# A helical minibinder against a PadR-family regulator

The binder covers a largely helical surface of a PadR N-terminal domain-containing transcription regulator from Gemmatimonadota. This surface includes a phenylalanine-bearing loop, the helix that follows it, and a later helix with a hydrophobic face, with arginines scattered among the nonpolar side chains.

Target sequence: MLLVLSTLRERAKHGYQIALDIESESNGLFRFRHGTLYPILHRLESEGLIEGDWTREGDGRRKKEYRLTAKGRRHLSGETDRVEAIVMRFLHVIRGAGGAPA

Starting binder: PSPAERRRNREIVRLGFEILGKILETAIKVANAEPEDVARTYREGRAEIDRLIDRLAPLNPEAAGIGHELAEALVYKPSEALIESLQQ

All structures here are computed, and every verdict on binding comes from a prediction about the interface, not a measurement. Each candidate is made from the current lead, initially the starting binder, and compared with it. Residues belong to the binder unless labelled as the target's.

## Gly16Leu + Leu20Trp + Ala33Val

This candidate scores below the current lead and cannot be placed reliably. In the lead, Leu20 rests on target Phe90, which Gly16 also grazes, while Ala33 lies in a loop. Added bulk on the first helix may crowd that phenylalanine.

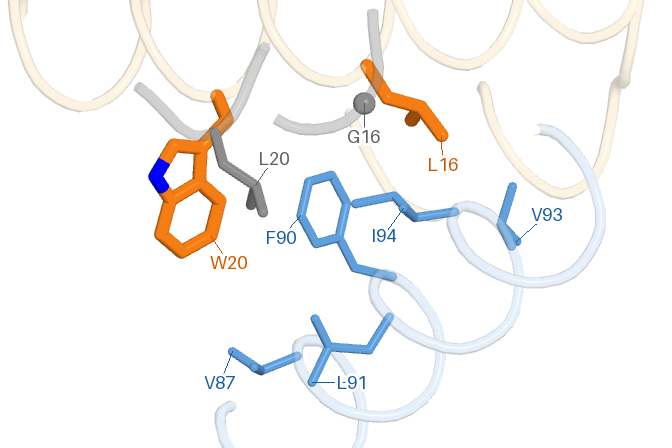
Gly16Leu + Leu20Trp near target Phe90 and Ile94, with old side chains gray, new ones orange and target residues blue. The close-ups each come from a single predicted structure, whose polar contacts are dashed; the description keeps to bonds found in a majority of the models.

## Asn9Met + Ala33Phe + Asn60Leu

These mutations are predicted to weaken binding. The original residues contribute little directly: Ala33 skims target Arg33 and Thr36, and Asn60 skims target Val93. The more hydrophobic candidate has no dependable pose, so contacts cannot explain the loss.

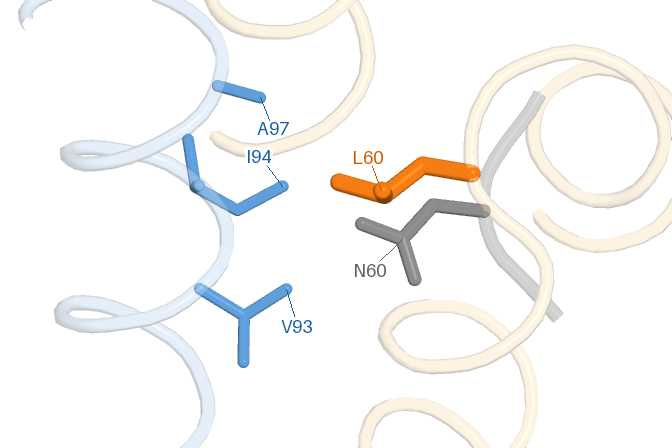
Asn60Leu beside target Val93, Ile94 and Ala97.

## Gly16Trp + Pro35Thr + Val38Ser

The calculation disfavors this combination and leaves its placement uncertain. In the lead's second helix, Pro35 sits against target Gly35 and Val38 brushes target Thr36. Polar replacements may loosen that fit, or tryptophan may be too large for position 16.

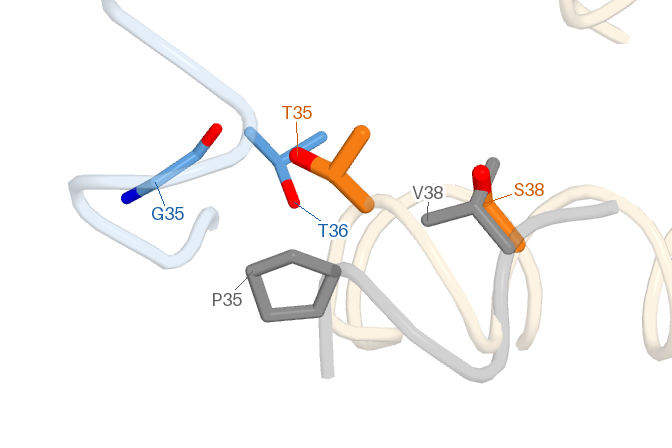
Pro35Thr + Val38Ser, overlaid on the lead's pose, with target Gly35 and Thr36.

## Asn32Thr + Ile66Val + Tyr76Leu

This set is predicted to be neutral and is not retained. Thr32 trades hydrogen bonds to the backbone of target Leu29 and Arg31 for a backbone bond to target Arg33. Val66 loses target Val93 and Leu76 loses target Ile40, but Glu84 gains a salt bridge to target Arg43, perhaps compensating.

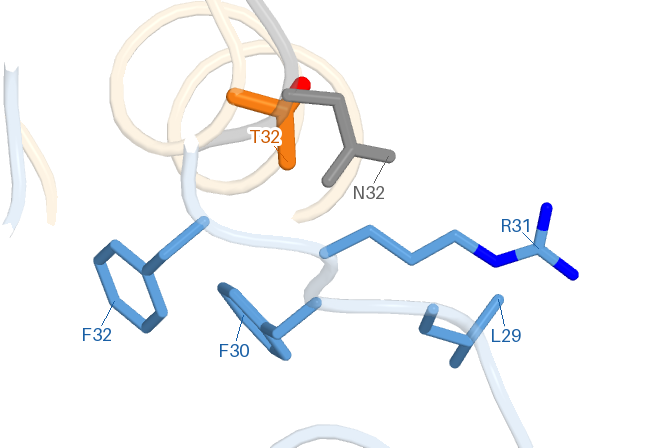
Asn32Thr beside target Leu29 through Phe32.

## Phe17Val + Ala31Leu + Pro35Asn

The modelled interface deteriorates, and no reliable pose emerges. Phe17 originally covers target Leu91 and Ile94, and Ala31 fits against target Phe30 and Phe32. Shrinking the former, enlarging the latter or losing the proline could each spoil the packing.

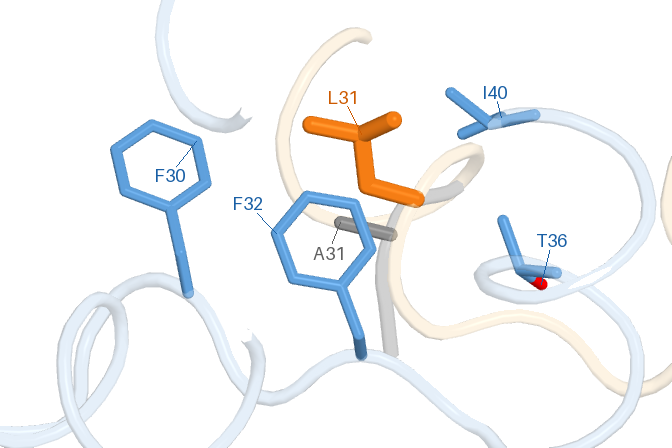
Ala31Leu near target Phe30 and Phe32.

## Leu20Phe + Asn32Thr + Leu56Ile

Together these are predicted to be deleterious, with the binding geometry unresolved. Since Thr32 appears in a neutral candidate, suspicion leans toward positions 20 and 56, where reshaped side chains might fit poorly around target Phe90.

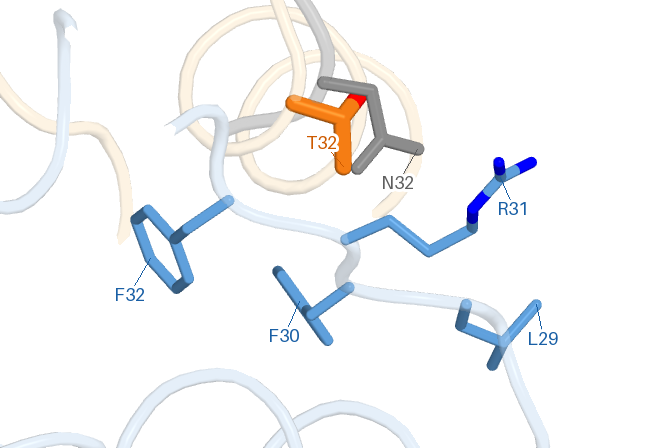
Asn32Thr, overlaid on the lead's pose, beside target Leu29 through Phe32.

## Ala31Trp + Asn32Tyr + Gly67Tyr

This candidate is disfavored by the calculation and finds no convincing pose. Ala31 and Asn32 ordinarily lie against the target's loop, and Gly67 lies near target Phe90. Aromatic rings plausibly need more room than these sites offer.

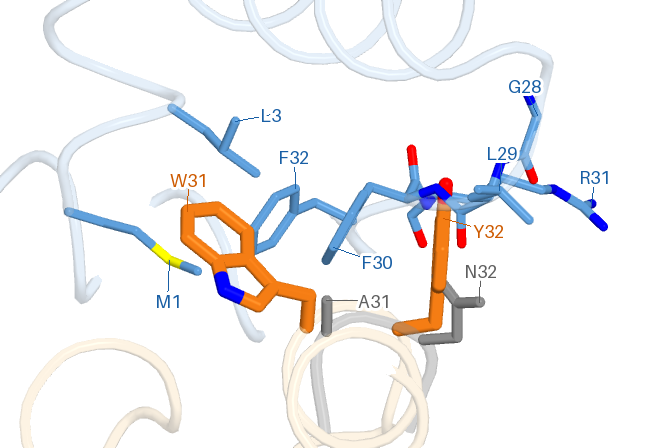
Ala31Trp + Asn32Tyr, overlaid on the lead's pose, near target Phe30, Arg31 and Phe32.

## Ile12Val + Leu20Ile + Glu34Asp

The candidate scores about level with the current lead, which stays. These conservative exchanges preserve their partners: Val12 meets target Ile94, Ile20 meets target Phe90, and the shorter Asp34 still forms a salt bridge with target Arg33.

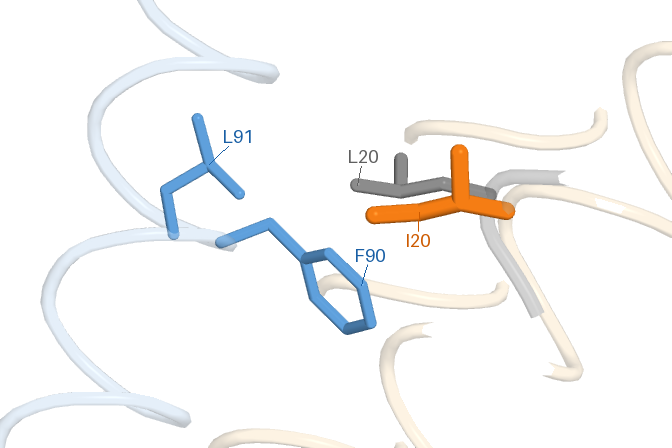
Leu20Ile beside target Phe90 and Leu91.

## Gly16Ala + Asn32Arg + Glu34Pro

Binding is predicted to weaken, and the pose is uncertain. Proline removes the acid that pairs with target Arg33, while Arg32 brings positive charge to a position near target Arg31. Poorer charge matching is one possible cause, and crowding at position 16 another.

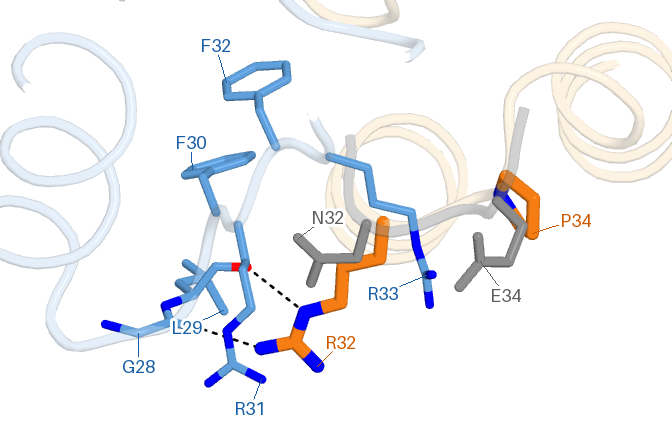
Asn32Arg + Glu34Pro near target Arg31 and Arg33.

## Leu24Pro + Glu34Tyr + Ala81Phe

The modelled interface improves greatly, and this candidate becomes the current lead. Ala81, on the third helix, has no steady partner, whereas Phe81 lies against target Met1, Arg43 and Leu44 and makes a backbone hydrogen bond to that arginine. Nearby, Leu82 gains target Ile40 and Glu84 pairs with target Arg43.

Tyr34 touches target Arg33 without the former salt bridge, and Pro24 gives up a glancing contact with target Phe30. Burial of the Phe81 ring therefore seems the likeliest source of the gain, although no mutation is tested alone.

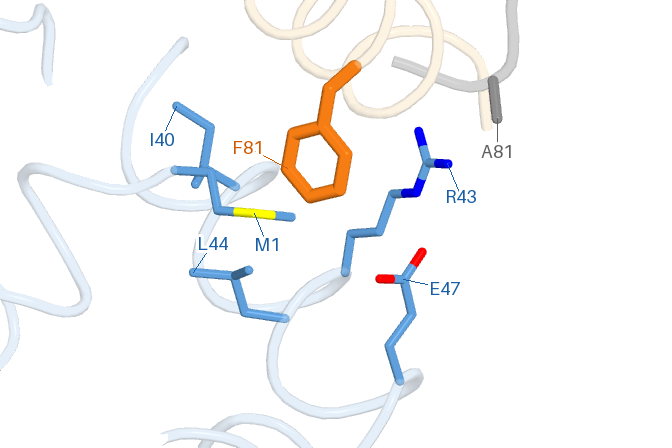
Ala81Phe near target Met1, Arg43 and Leu44, with the old binder overlaid on the new pose.

## Leu20Ile + Tyr34Glu + Ser85Ala

These mutations are predicted to strengthen binding, and all are carried forward. Glu34 restores the salt bridge to target Arg33, and Ile20 keeps target Phe90. Ala85 meets target Pro39 and Arg43 as serine does, but has no hydroxyl to desolvate. Both the charge pair and the less polar contact may help.

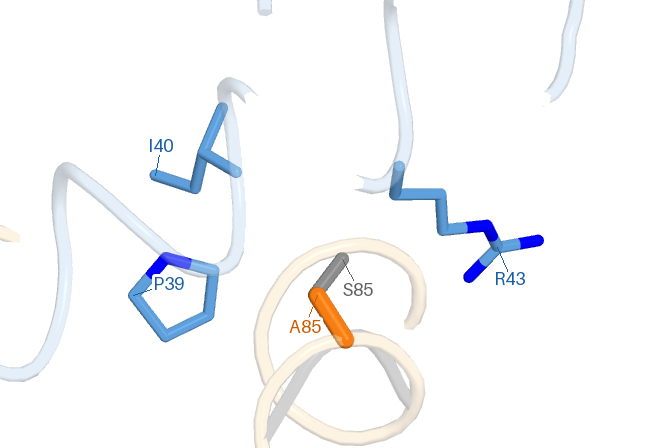
Ser85Ala beside target Pro39, Ile40 and Arg43.

## Ala27Met + Asn32Ala + Glu69Ser

This combination scores below the current lead. Ala32 cannot make asparagine's side-chain hydrogen bonds to the target's loop, and Ser69 forfeits the salt bridge to target Arg89. Met27 still touches target Phe30, but Ala31 no longer does, so the extra bulk apparently offers little compensation.

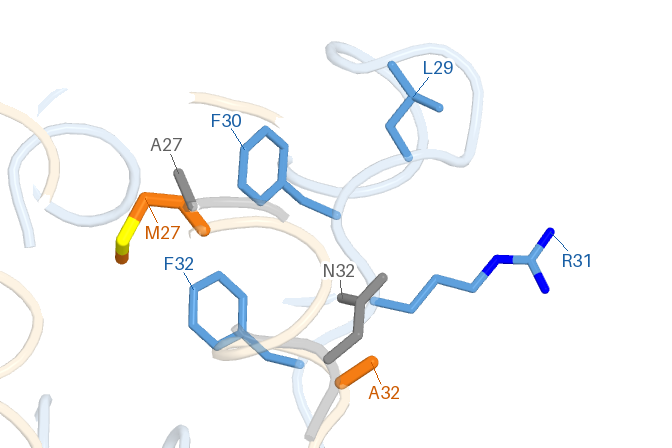
Ala27Met + Asn32Ala beside target Leu29 through Phe32.

## Asn32Glu + Glu34Ile + Ile66Lys

The modelled interface deteriorates sharply. Glu32 gains a salt bridge to target Arg31 but loses asparagine's bonds to the loop backbone, and Ile34 cannot pair electrostatically with target Arg33. Lys66 leaves target Val93 and puts a positive charge beside target Arg89, probably causing repulsion.

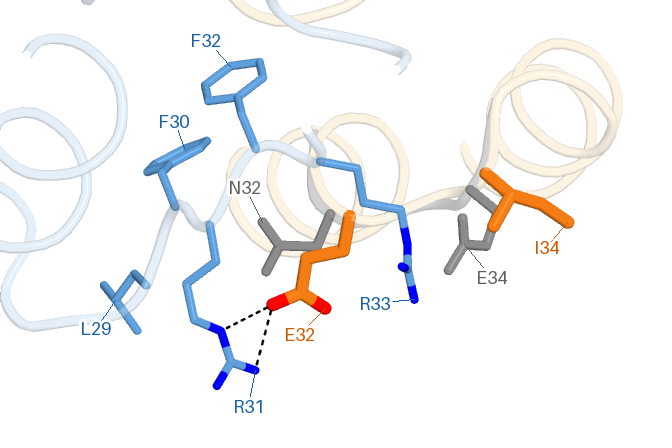
Asn32Glu + Glu34Ile near target Arg31 and Arg33.

## Val13Leu + Glu34Tyr + Phe81Ala

The calculation strongly disfavors this candidate. Ala81 abandons target Met1, Arg43 and Leu44, and Tyr34 only grazes target Arg33. New contacts from Leu13 to target Ile94 and Arg95 do not make up the difference. The result supports a role for Phe81, though a salt bridge disappears with it.

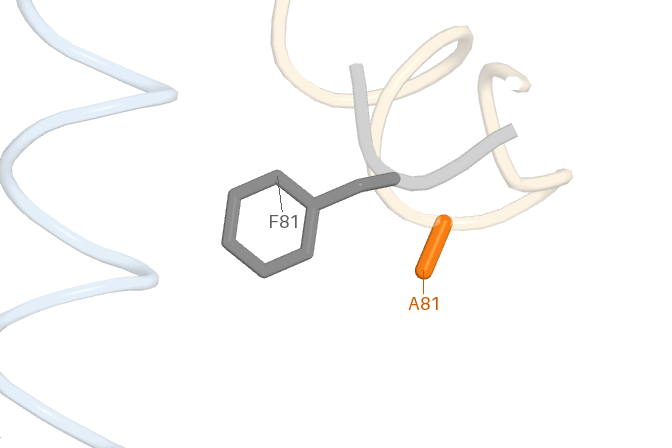
Phe81Ala, with the old binder overlaid on the new pose and no target residue near enough to draw.

## Pro35Glu + Asn60Ser + Leu86Ala

This set is predicted to be highly deleterious. In the lead, Pro35 covers target Gly35 and Thr36, and Leu86 covers target Thr36 and Pro39. Their replacements scarcely reach this surface, while position 60 remains peripheral. Nonpolar cover at the start of this target helix appears important.

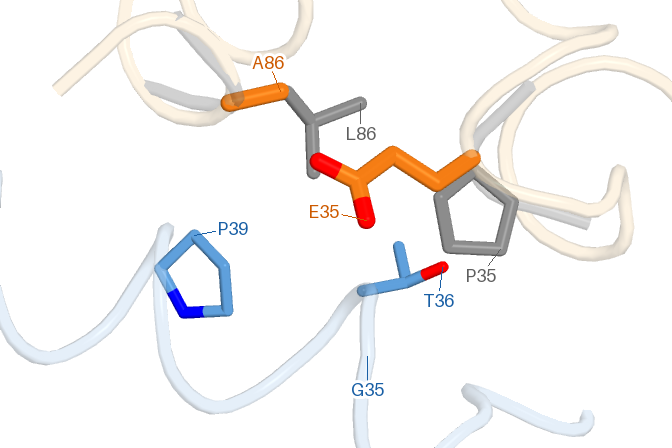
Pro35Glu + Leu86Ala near target Gly35, Thr36 and Pro39.

## Asn32Ile + Glu34Gln + Leu56Lys

The candidate scores far below the current lead and has no trustworthy pose. It removes the Asn32 amide and Glu34 charge that engage the target's loop, and puts lysine where Leu56 meets target Phe90. Any of these could contribute.

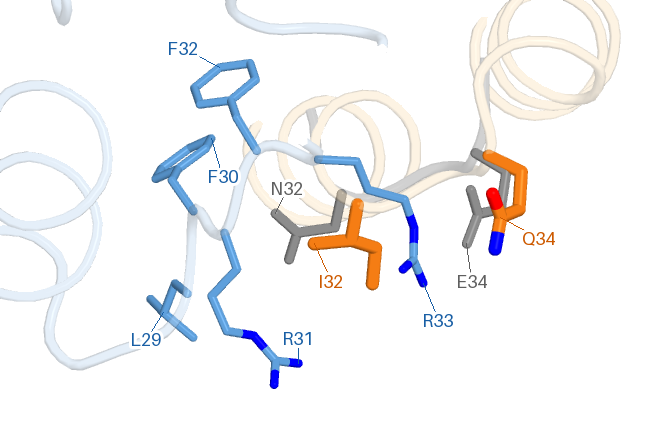
Asn32Ile + Glu34Gln beside target Leu29 through Arg33.

## Glu62Asp + Glu69Asp + Leu70Ile

These mutations are predicted to weaken binding greatly. Asp62 loses target Val93 and Asp69 loses the salt bridge to target Arg89, suggesting that reach matters as well as charge. Ile70 adds contacts with target Val87 and Phe90, but Ile19 and Leu56 lose theirs with that phenylalanine.

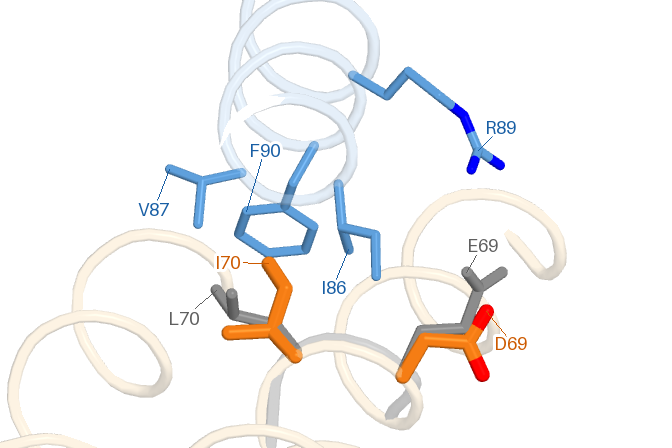
Glu69Asp + Leu70Ile near target Ile86, Val87, Arg89 and Phe90.

## The resulting design

The best design carries Leu20Ile + Leu24Pro + Ala81Phe + Ser85Ala. It scores far above the starting binder, and its interface is predicted with confidence.

Final binder: PSPAERRRNREIVRLGFEIIGKIPETAIKVANAEPEDVARTYREGRAEIDRLIDRLAPLNPEAAGIGHELAEALVYKPSEFLIEALQQ

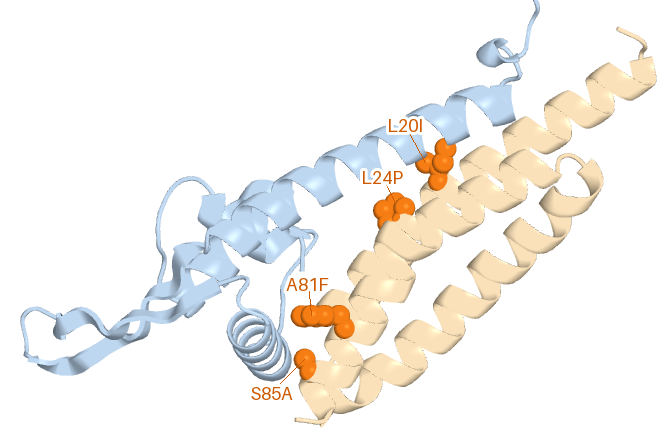
The final complex, with the target pale blue, the binder pale orange and side chains that differ from the start as orange spheres.

## What this target wants

Because the mutations come in groups, individual preferences remain inferences. The predictions favor an aromatic ring at position 81 against target Met1, Arg43 and Leu44, with nonpolar Pro35, Leu82, Ala85 and Leu86 covering the start of the target helix. They also favor aliphatic side chains at 19, 20, 56 and 66 around target Phe90, and Phe17 against target Leu91 and Ile94.

The favored polar contacts are Asn32 with the target's loop backbone, and acids at 34, 69 and 84 with target Arg33, Arg89 and Arg43, respectively. Aspartate appears sufficient at 34, whereas 69 seems to need glutamate's length.

The predictions disfavor combinations that enlarge Gly16 or Ala31, replace Pro35, shrink Phe81 or Leu86, or bring lysine into the hydrophobic packing around target Phe90.